# Fitting a nanobody to a cupredoxin surface

The surface this nanobody covers on its target, a cupredoxin domain-containing protein from Deefgea, is made mostly of strands and loops. It is rich in glutamates, with a few lysines and a small hydrophobic patch formed by a valine and a leucine.

Target sequence: MAVLLLSASLVRAADVVKLKMTSTDGKLGPLRLEAAAGKALEIMVVSAGKTVMEFESKPLTFEQNIAAGKTKVIQVKALAAGEYTLVDELNEEKASAQGVLVVK

Starting nanobody: QVQLQESGGGLVQAGGSLRLSCAASGNLSRMKRMGWYRQAPGKERELVAGIFRDGSTIYADSVKGRFTISRDNAKNTVYLQMNSLKPEDTAVYYCAVRLYRILPGGYSEAYWGQGTQVTVSS

A model of the two together, with the target as the first chain:
Amino acid sequence: MAVLLLSASLVRAADVVKLKMTSTDGKLGPLRLEAAAGKALEIMVVSAGKTVMEFESKPLTFEQNIAAGKTKVIQVKALAAGEYTLVDELNEEKASAQGVLVVK
Amino acid sequence: QVQLQESGGGLVQAGGSLRLSCAASGNLSRMKRMGWYRQAPGKERELVAGIFRDGSTIYADSVKGRFTISRDNAKNTVYLQMNSLKPEDTAVYYCAVRLYRILPGGYSEAYWGQGTQVTVSS
Repeated sequence: MAVLLLSASLVRAADVVKLKMTSTDGKLGPLRLEAAAGKALEIMVVSAGKTVMEFESKPLTFEQNIAAGKTKVIQVKALAAGEYTLVDELNEEKASAQGVLVVK
Repeated sequence: QVQLQESGGGLVQAGGSLRLSCAASGNLSRMKRMGWYRQAPGKERELVAGIFRDGSTIYADSVKGRFTISRDNAKNTVYLQMNSLKPEDTAVYYCAVRLYRILPGGYSEAYWGQGTQVTVSS
């Protein structure tokens, strides 16, 4: 029972790259995420500060608000190689709020 | 196009109060939020306070309890009541409006005023 179900889950999990980004009132950590081209992504986004995180990517055409103290997982389809900006829009004028996803 | 005009800045003694106003012209039907940012010499522009379409508000930790943001929807005007002012509040204050794009969804654009100087003397 458990062995076959675990094997199916492991195969599905191996096809998805899992990434994490945290914002503490506009201070992103890390500023750079890396992923392989051609694989779907799950980005765990943690709003760790006292203000909302407005997680945005113009090249990926999404914008997600994550309330202070909350976490969202964002599903991203497989991407071509390239650089994709990731920002905390509320604090977008700060360098610490300007991140990037690099897909190789 | 949205245009923003700030007013109400000036020189004030520490402990005093000022009220900033920002009149917005243009179509605000796609407004995500309006707010105030500030920039002191040598520093990055930072959030002070914001008010969302649904009326919810956010404040920078440094101004919470002293500043109040409010909006008059009929006049498309946002206000910042600044009480208990400190020399550290000295900055150029900018009004900002963020609107969702009409066509491709998923992100928004910011429009900025010209800024109004607030100077708090000790």

Every structure and binding outcome here comes from computation rather than experiment. Residues are numbered sequentially along each chain, not by an antibody scheme.

At the start, the binder's Lys32, Arg33 and Arg98 form salt bridges with target glutamates, while its Leu47 and Ile58 rest against target Leu90. Each step applies mutations to the binder, starting from the best design so far, and is judged against that design.

## CDR3 and the target's strands

Problem 1: What follows from Tyr100→Ser, Gly105→Thr and Ser108→Asp together?

Solution: Predicted affinity decreases sharply. Ser108 had hydrogen-bonded to target Glu63 and Glu89, while the other two only grazed the surface. The variant cannot be placed reliably. Aspartate may repel those glutamates, though this step does not isolate it.

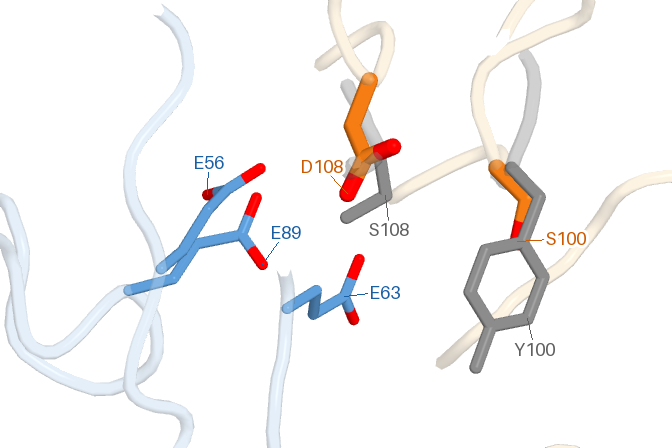
Ser108→Asp and Tyr100→Ser, with old side chains gray, new ones orange, and target Glu56, Glu63 and Glu89 blue. Only one of the repeated predictions is pictured each time, with dashes for its possible hydrogen bonds; the discussion ignores those that don't recur across predictions.

## CDR2 and CDR1 around target Leu90

Problem 2: How does Ile58→Tyr fare in CDR2?

Solution: Predicted affinity increases, and the mutation is kept. Isoleucine touched only target Leu90, whereas tyrosine also reaches Val52, suggesting that the ring covers the hydrophobic patch more fully. Other contacts shift too: binder Arg33 gains a salt bridge to target Glu89, while binder Leu47 leaves Leu90.

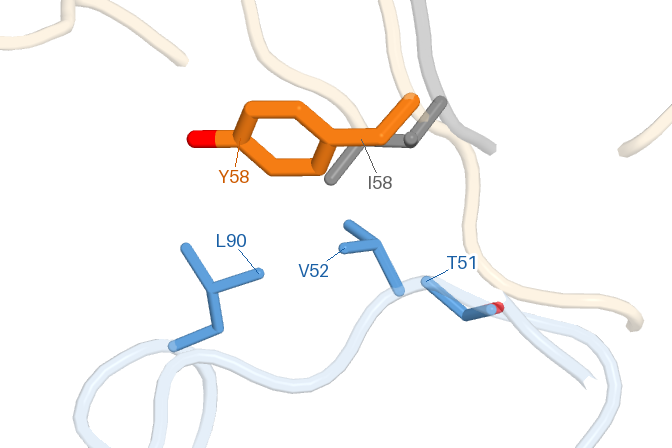
Ile58→Tyr beside target Thr51, Val52 and Leu90.

Problem 3: What does Tyr58→Glu do?

Solution: It causes a large decrease in predicted affinity. The ring that lay against target Val52 and Leu90 is gone, and no convincing binding arrangement emerges. A carboxylate probably suits neither this greasy patch nor its acidic surroundings.

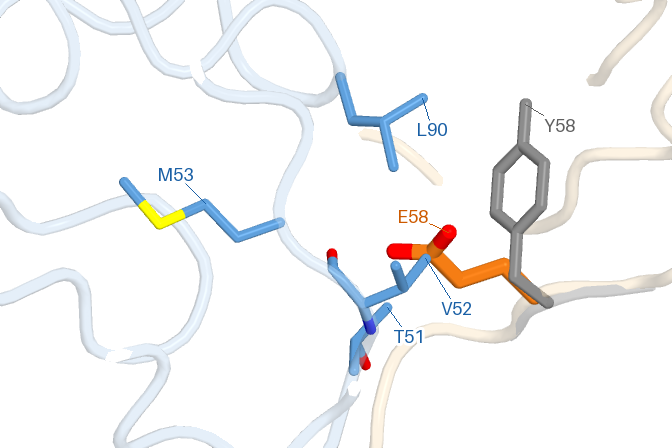
Tyr58→Glu, overlaid on the earlier design's pose, near target Val52 and Leu90.

Problem 4: What is the effect of Arg33→Tyr in CDR1?

Solution: Predicted affinity decreases steeply. Arginine had paired with target Glu54 and Glu89 and leaned on Leu90; with tyrosine, the binder's placement is uncertain. A neutral ring cannot form salt bridges, which likely explains the loss.

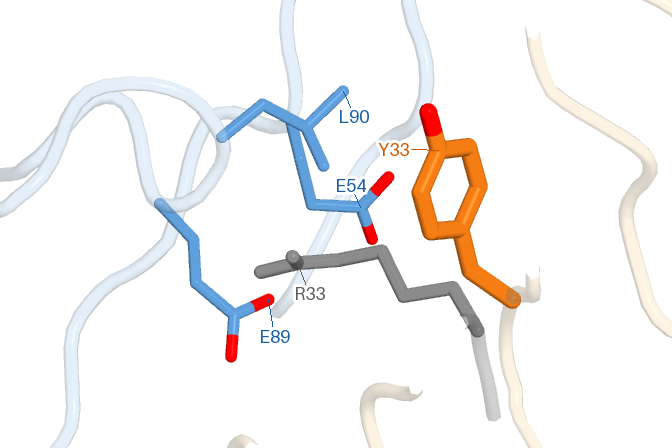
Arg33→Tyr with target Glu54, Glu89 and Leu90.

## CDR2 and CDR3 along the strands

Problem 5: How do Phe52→Tyr in CDR2 and Tyr100→His and Arg101→Ser in CDR3 fare together?

Solution: Predicted affinity increases, so all three carry forward. Phe52 sat against target Val52 and Asn65, while Tyr52 lies against Glu54 and hydrogen-bonds to it. Position 100 makes no lasting contact either way, and Ser101 gives up a salt bridge to target Glu56. The new hydroxyl at 52 is a plausible cause, but the credit belongs to the set.

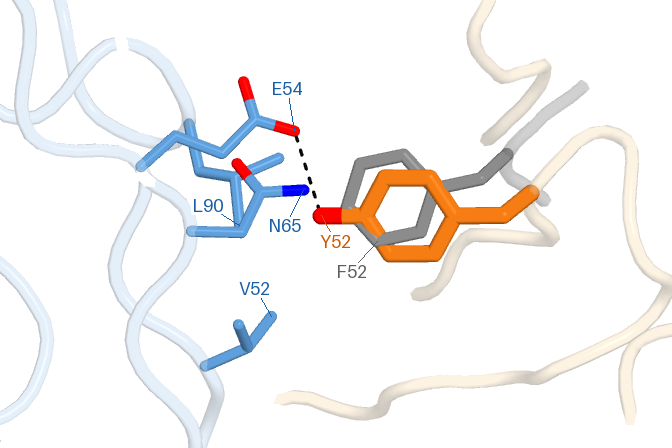
Phe52→Tyr among target Val52, Glu54, Asn65 and Leu90.

Problem 6: What comes of Gly106→Thr in CDR3?

Solution: Predicted affinity is essentially unchanged, and glycine stays. It had no persistent contact, and threonine only brushes target Lys58, apparently too lightly to matter.

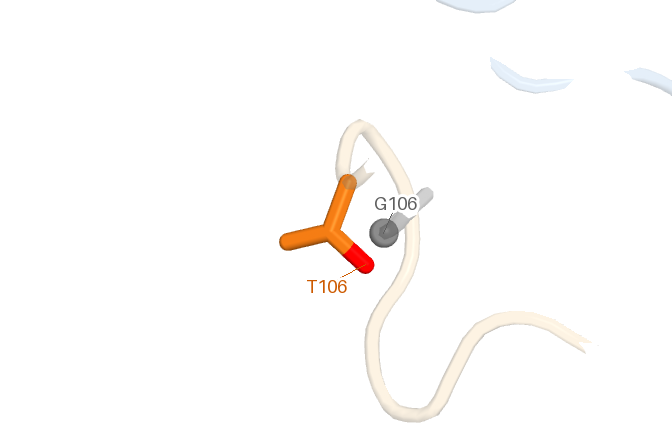
Gly106→Thr, with no target residue close enough to draw.

Problem 7: What happens with Tyr52→Met, Tyr59→Ala and Tyr107→Phe?

Solution: A large decrease in predicted affinity follows. Met52 loses the hydrogen bond and packing with target Glu54, merely skimming Val52 and Asn65. Ala59 makes a backbone hydrogen bond to target Thr51, which tyrosine only grazed, and either ring at 107 rests on target Lys58. Position 52 is thus the likeliest cause, though it is not isolated.

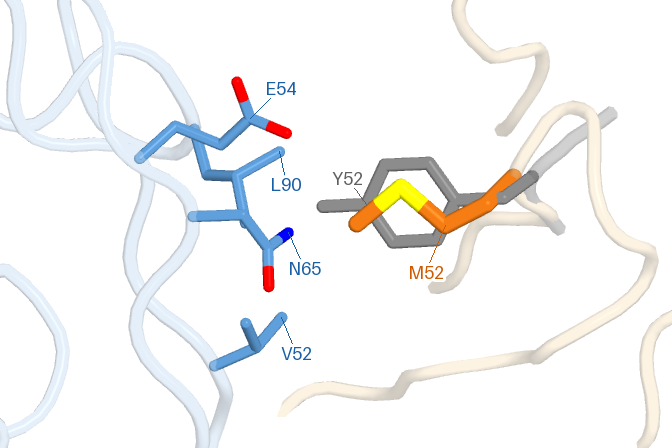
Tyr52→Met near target Val52, Glu54 and Asn65.

Problem 8: How does Tyr52→His fare alone?

Solution: Predicted affinity decreases greatly. Tyrosine had engaged target Glu54, and the histidine variant has no dependable fit. Histidine can also donate a hydrogen bond, but it is shorter and may not reach the carboxylate.

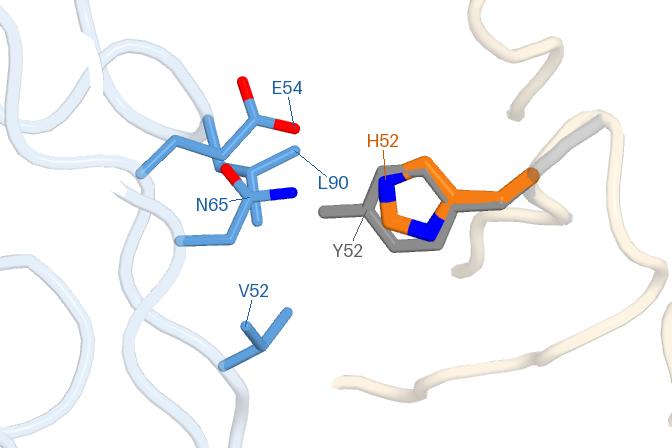
Tyr52→His, overlaid on the earlier design's pose, near target Val52, Glu54 and Asn65.

Problem 9: What results from Tyr58→Asn?

Solution: Predicted affinity decreases markedly. Asparagine still meets target Val52 but misses Leu90. Elsewhere, binder Arg33 loses its bridge to target Glu89, and binder Lys64 its hydrogen bond to the backbone of target Lys50. New contacts, including one from binder His100 to target Glu63, do not appear to compensate.

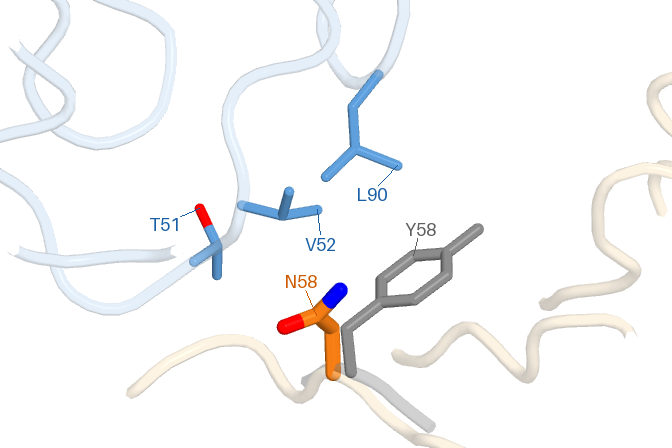
Tyr58→Asn beside target Thr51, Val52 and Leu90.

Problem 10: Where do Tyr52→Ser, Leu103→Gly and Gly106→Ser lead?

Solution: They decrease predicted affinity heavily, leaving the complex poorly defined. Of the replaced residues, only Tyr52 held a steady contact, with target Glu54. Serine is probably too short to replace it, although glycine at 103 could also loosen CDR3.

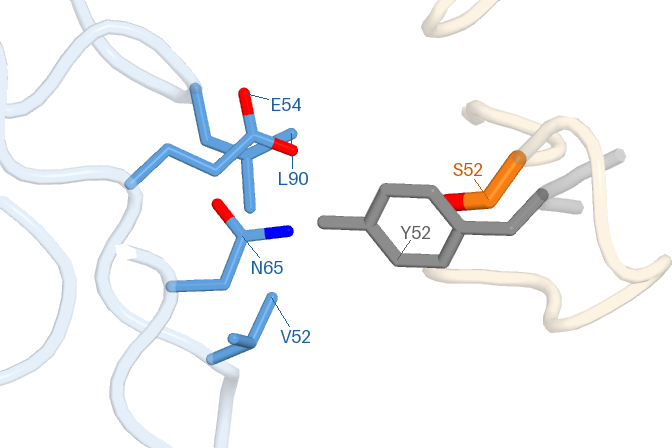
Tyr52→Ser with target Val52, Glu54 and Asn65.

## The glutamate cluster and its borders

Problem 11: What do Lys32→Ser, Arg33→Tyr and Tyr59→Asn do together?

Solution: Predicted affinity decreases sharply. Lys32 had bridged target Glu54, Glu63 and Glu89, Arg33 shared Glu54 and Glu89, and Tyr59 lightly touched Thr51. The new contacts cannot be assigned reliably. Losing positive charge is the likely problem, and Arg33→Tyr was already damaging alone.

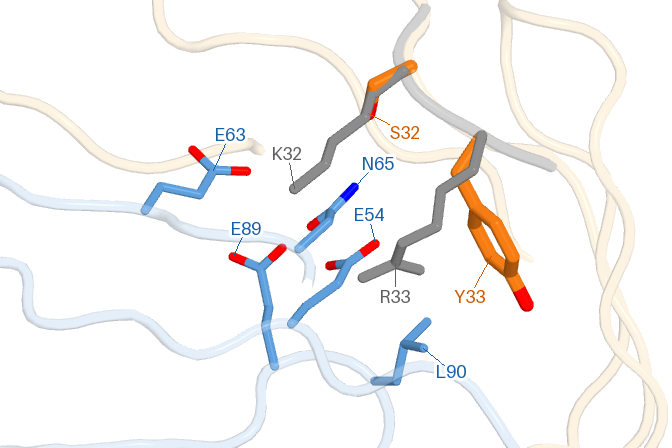
Lys32→Ser and Arg33→Tyr, overlaid on the earlier design's pose, near target Glu54, Glu63 and Glu89.

Problem 12: What follows from Gly106→Thr, Ser108→Asn and Glu109→Pro?

Solution: The result is an increase in predicted affinity, and all three are kept. Ser108 hydrogen-bonded to target Glu89, whereas Asn108 also reaches Glu56 and Glu63, plausibly helped by its longer amide side chain. Thr106 again just brushes target Lys58, and it made little difference alone. Neither residue at 109 holds a contact, though proline might help by removing negative charge or stiffening the loop.

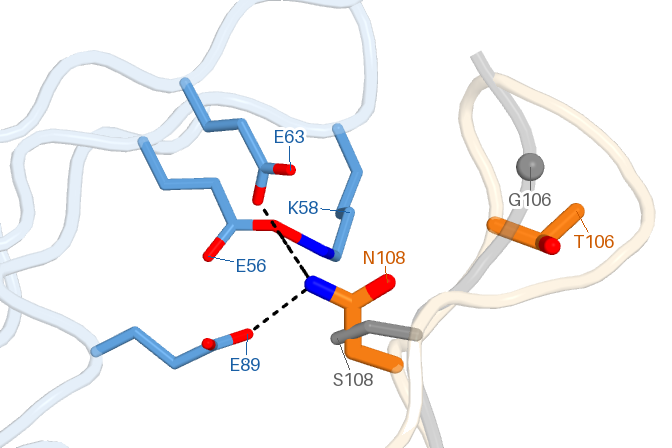
Ser108→Asn and Gly106→Thr with target Glu56, Lys58, Glu63 and Glu89.

Problem 13: How does the design respond to Lys32→His, Tyr52→Thr and Asn108→Arg?

Solution: Its predicted affinity decreases greatly. All three original residues bonded to target glutamates, and the variant lacks a trustworthy placement. Histidine is mostly neutral and threonine is short, so both may lose their partners. Arginine's charge does not rescue the set, and its own effect is unknown.

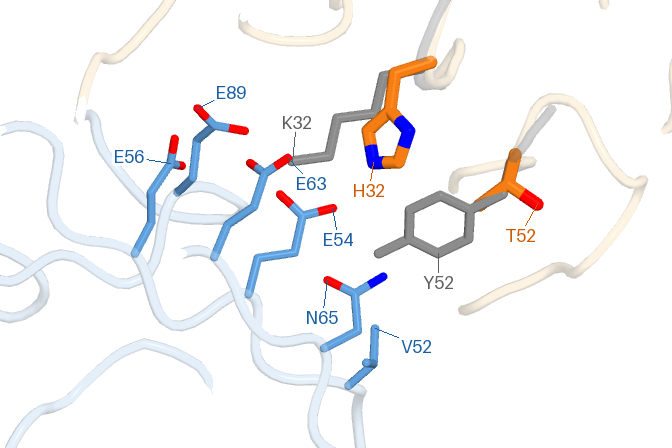
Lys32→His and Tyr52→Thr, overlaid on the earlier design's pose, near target Glu54, Glu63 and Glu89.

Problem 14: What is the effect of Tyr52→Trp, Arg98→Leu and Asn108→Ser?

Solution: There is a steep decrease in predicted affinity, with no clear binding geometry. Leucine cannot keep Arg98's salt bridges to target Glu89 and Glu92, tryptophan lacks the hydroxyl that met Glu54, and serine earlier reached fewer glutamates than asparagine. Any of these could contribute.

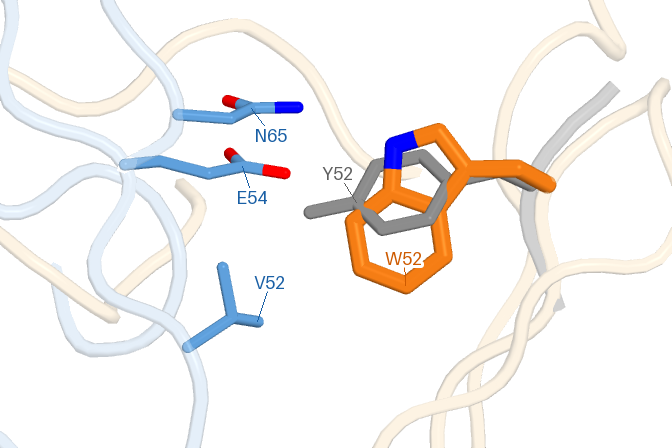
Tyr52→Trp, overlaid on the earlier design's pose, near target Val52, Glu54 and Asn65.

Problem 15: What does Thr106→Ser do?

Solution: Predicted affinity holds about level, and threonine stays. Both side chains only graze target Lys58, consistent with a position that tolerates several small residues.

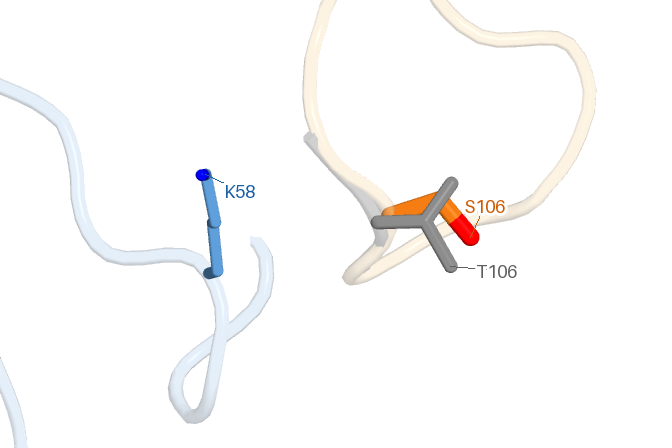
Thr106→Ser beside target Lys58.

Problem 16: What comes of Tyr58→Leu, Tyr59→Ala and Asn108→Val?

Solution: Predicted affinity decreases strongly, and the binder's position becomes uncertain. Leucine may not span target Val52 and Leu90 as Tyr58 did, and valine's side chain cannot reproduce Asn108's hydrogen bonds to the glutamates. Tyr59 had only a faint contact with target Thr51. The three effects cannot be separated.

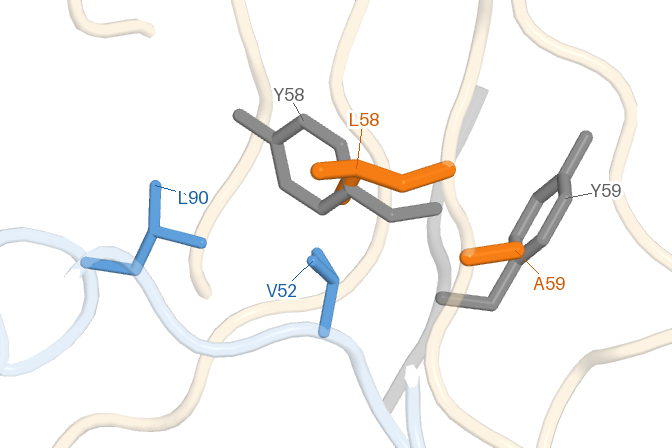
Tyr58→Leu and Tyr59→Ala near target Val52 and Leu90.

## The whole interface

The best design overall comes from step 12, with predicted affinity far above the start. It carries Phe52→Tyr, Ile58→Tyr, Tyr100→His, Arg101→Ser, Gly106→Thr, Ser108→Asn and Glu109→Pro.

Final nanobody: QVQLQESGGGLVQAGGSLRLSCAASGNLSRMKRMGWYRQAPGKERELVAGIYRDGSTYYADSVKGRFTISRDNAKNTVYLQMNSLKPEDTAVYYCAVRLHSILPGTYNPAYWGQGTQVTVSS

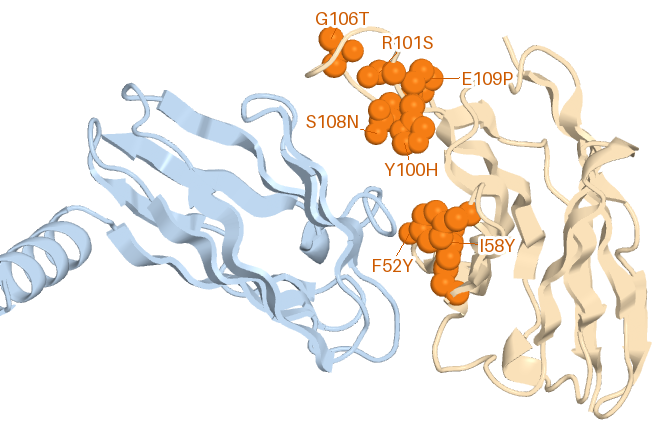
The final complex, with the target pale blue, the binder pale orange and side chains that differ from the start as orange spheres.

The predictions favor positive side chains facing the target's glutamates: binder Lys32, Arg33 and Arg98 together pair with Glu54, Glu63, Glu89 and Glu92. Around them, they favor neutral hydrogen-bond donors with enough reach, namely Tyr52 for target Glu54 and Asn108 for target Glu56, Glu63 and Glu89, although both arrived alongside other mutations.

At binder position 58, tyrosine is the best residue tried, spanning target Val52 and Leu90. The framework adds contacts with the target's loops, including Tyr37 and Leu47 with Leu90, and Arg45 with Glu93. Binder position 106 accepts glycine, serine or threonine.

The predictions argue against removing the binder's charge at 33 or replacing tyrosine at 52 or 58. Less directly, since the evidence comes from combined mutations, they also discourage neutralizing 32 or 98 and placing an acidic or hydrophobic side chain at 108.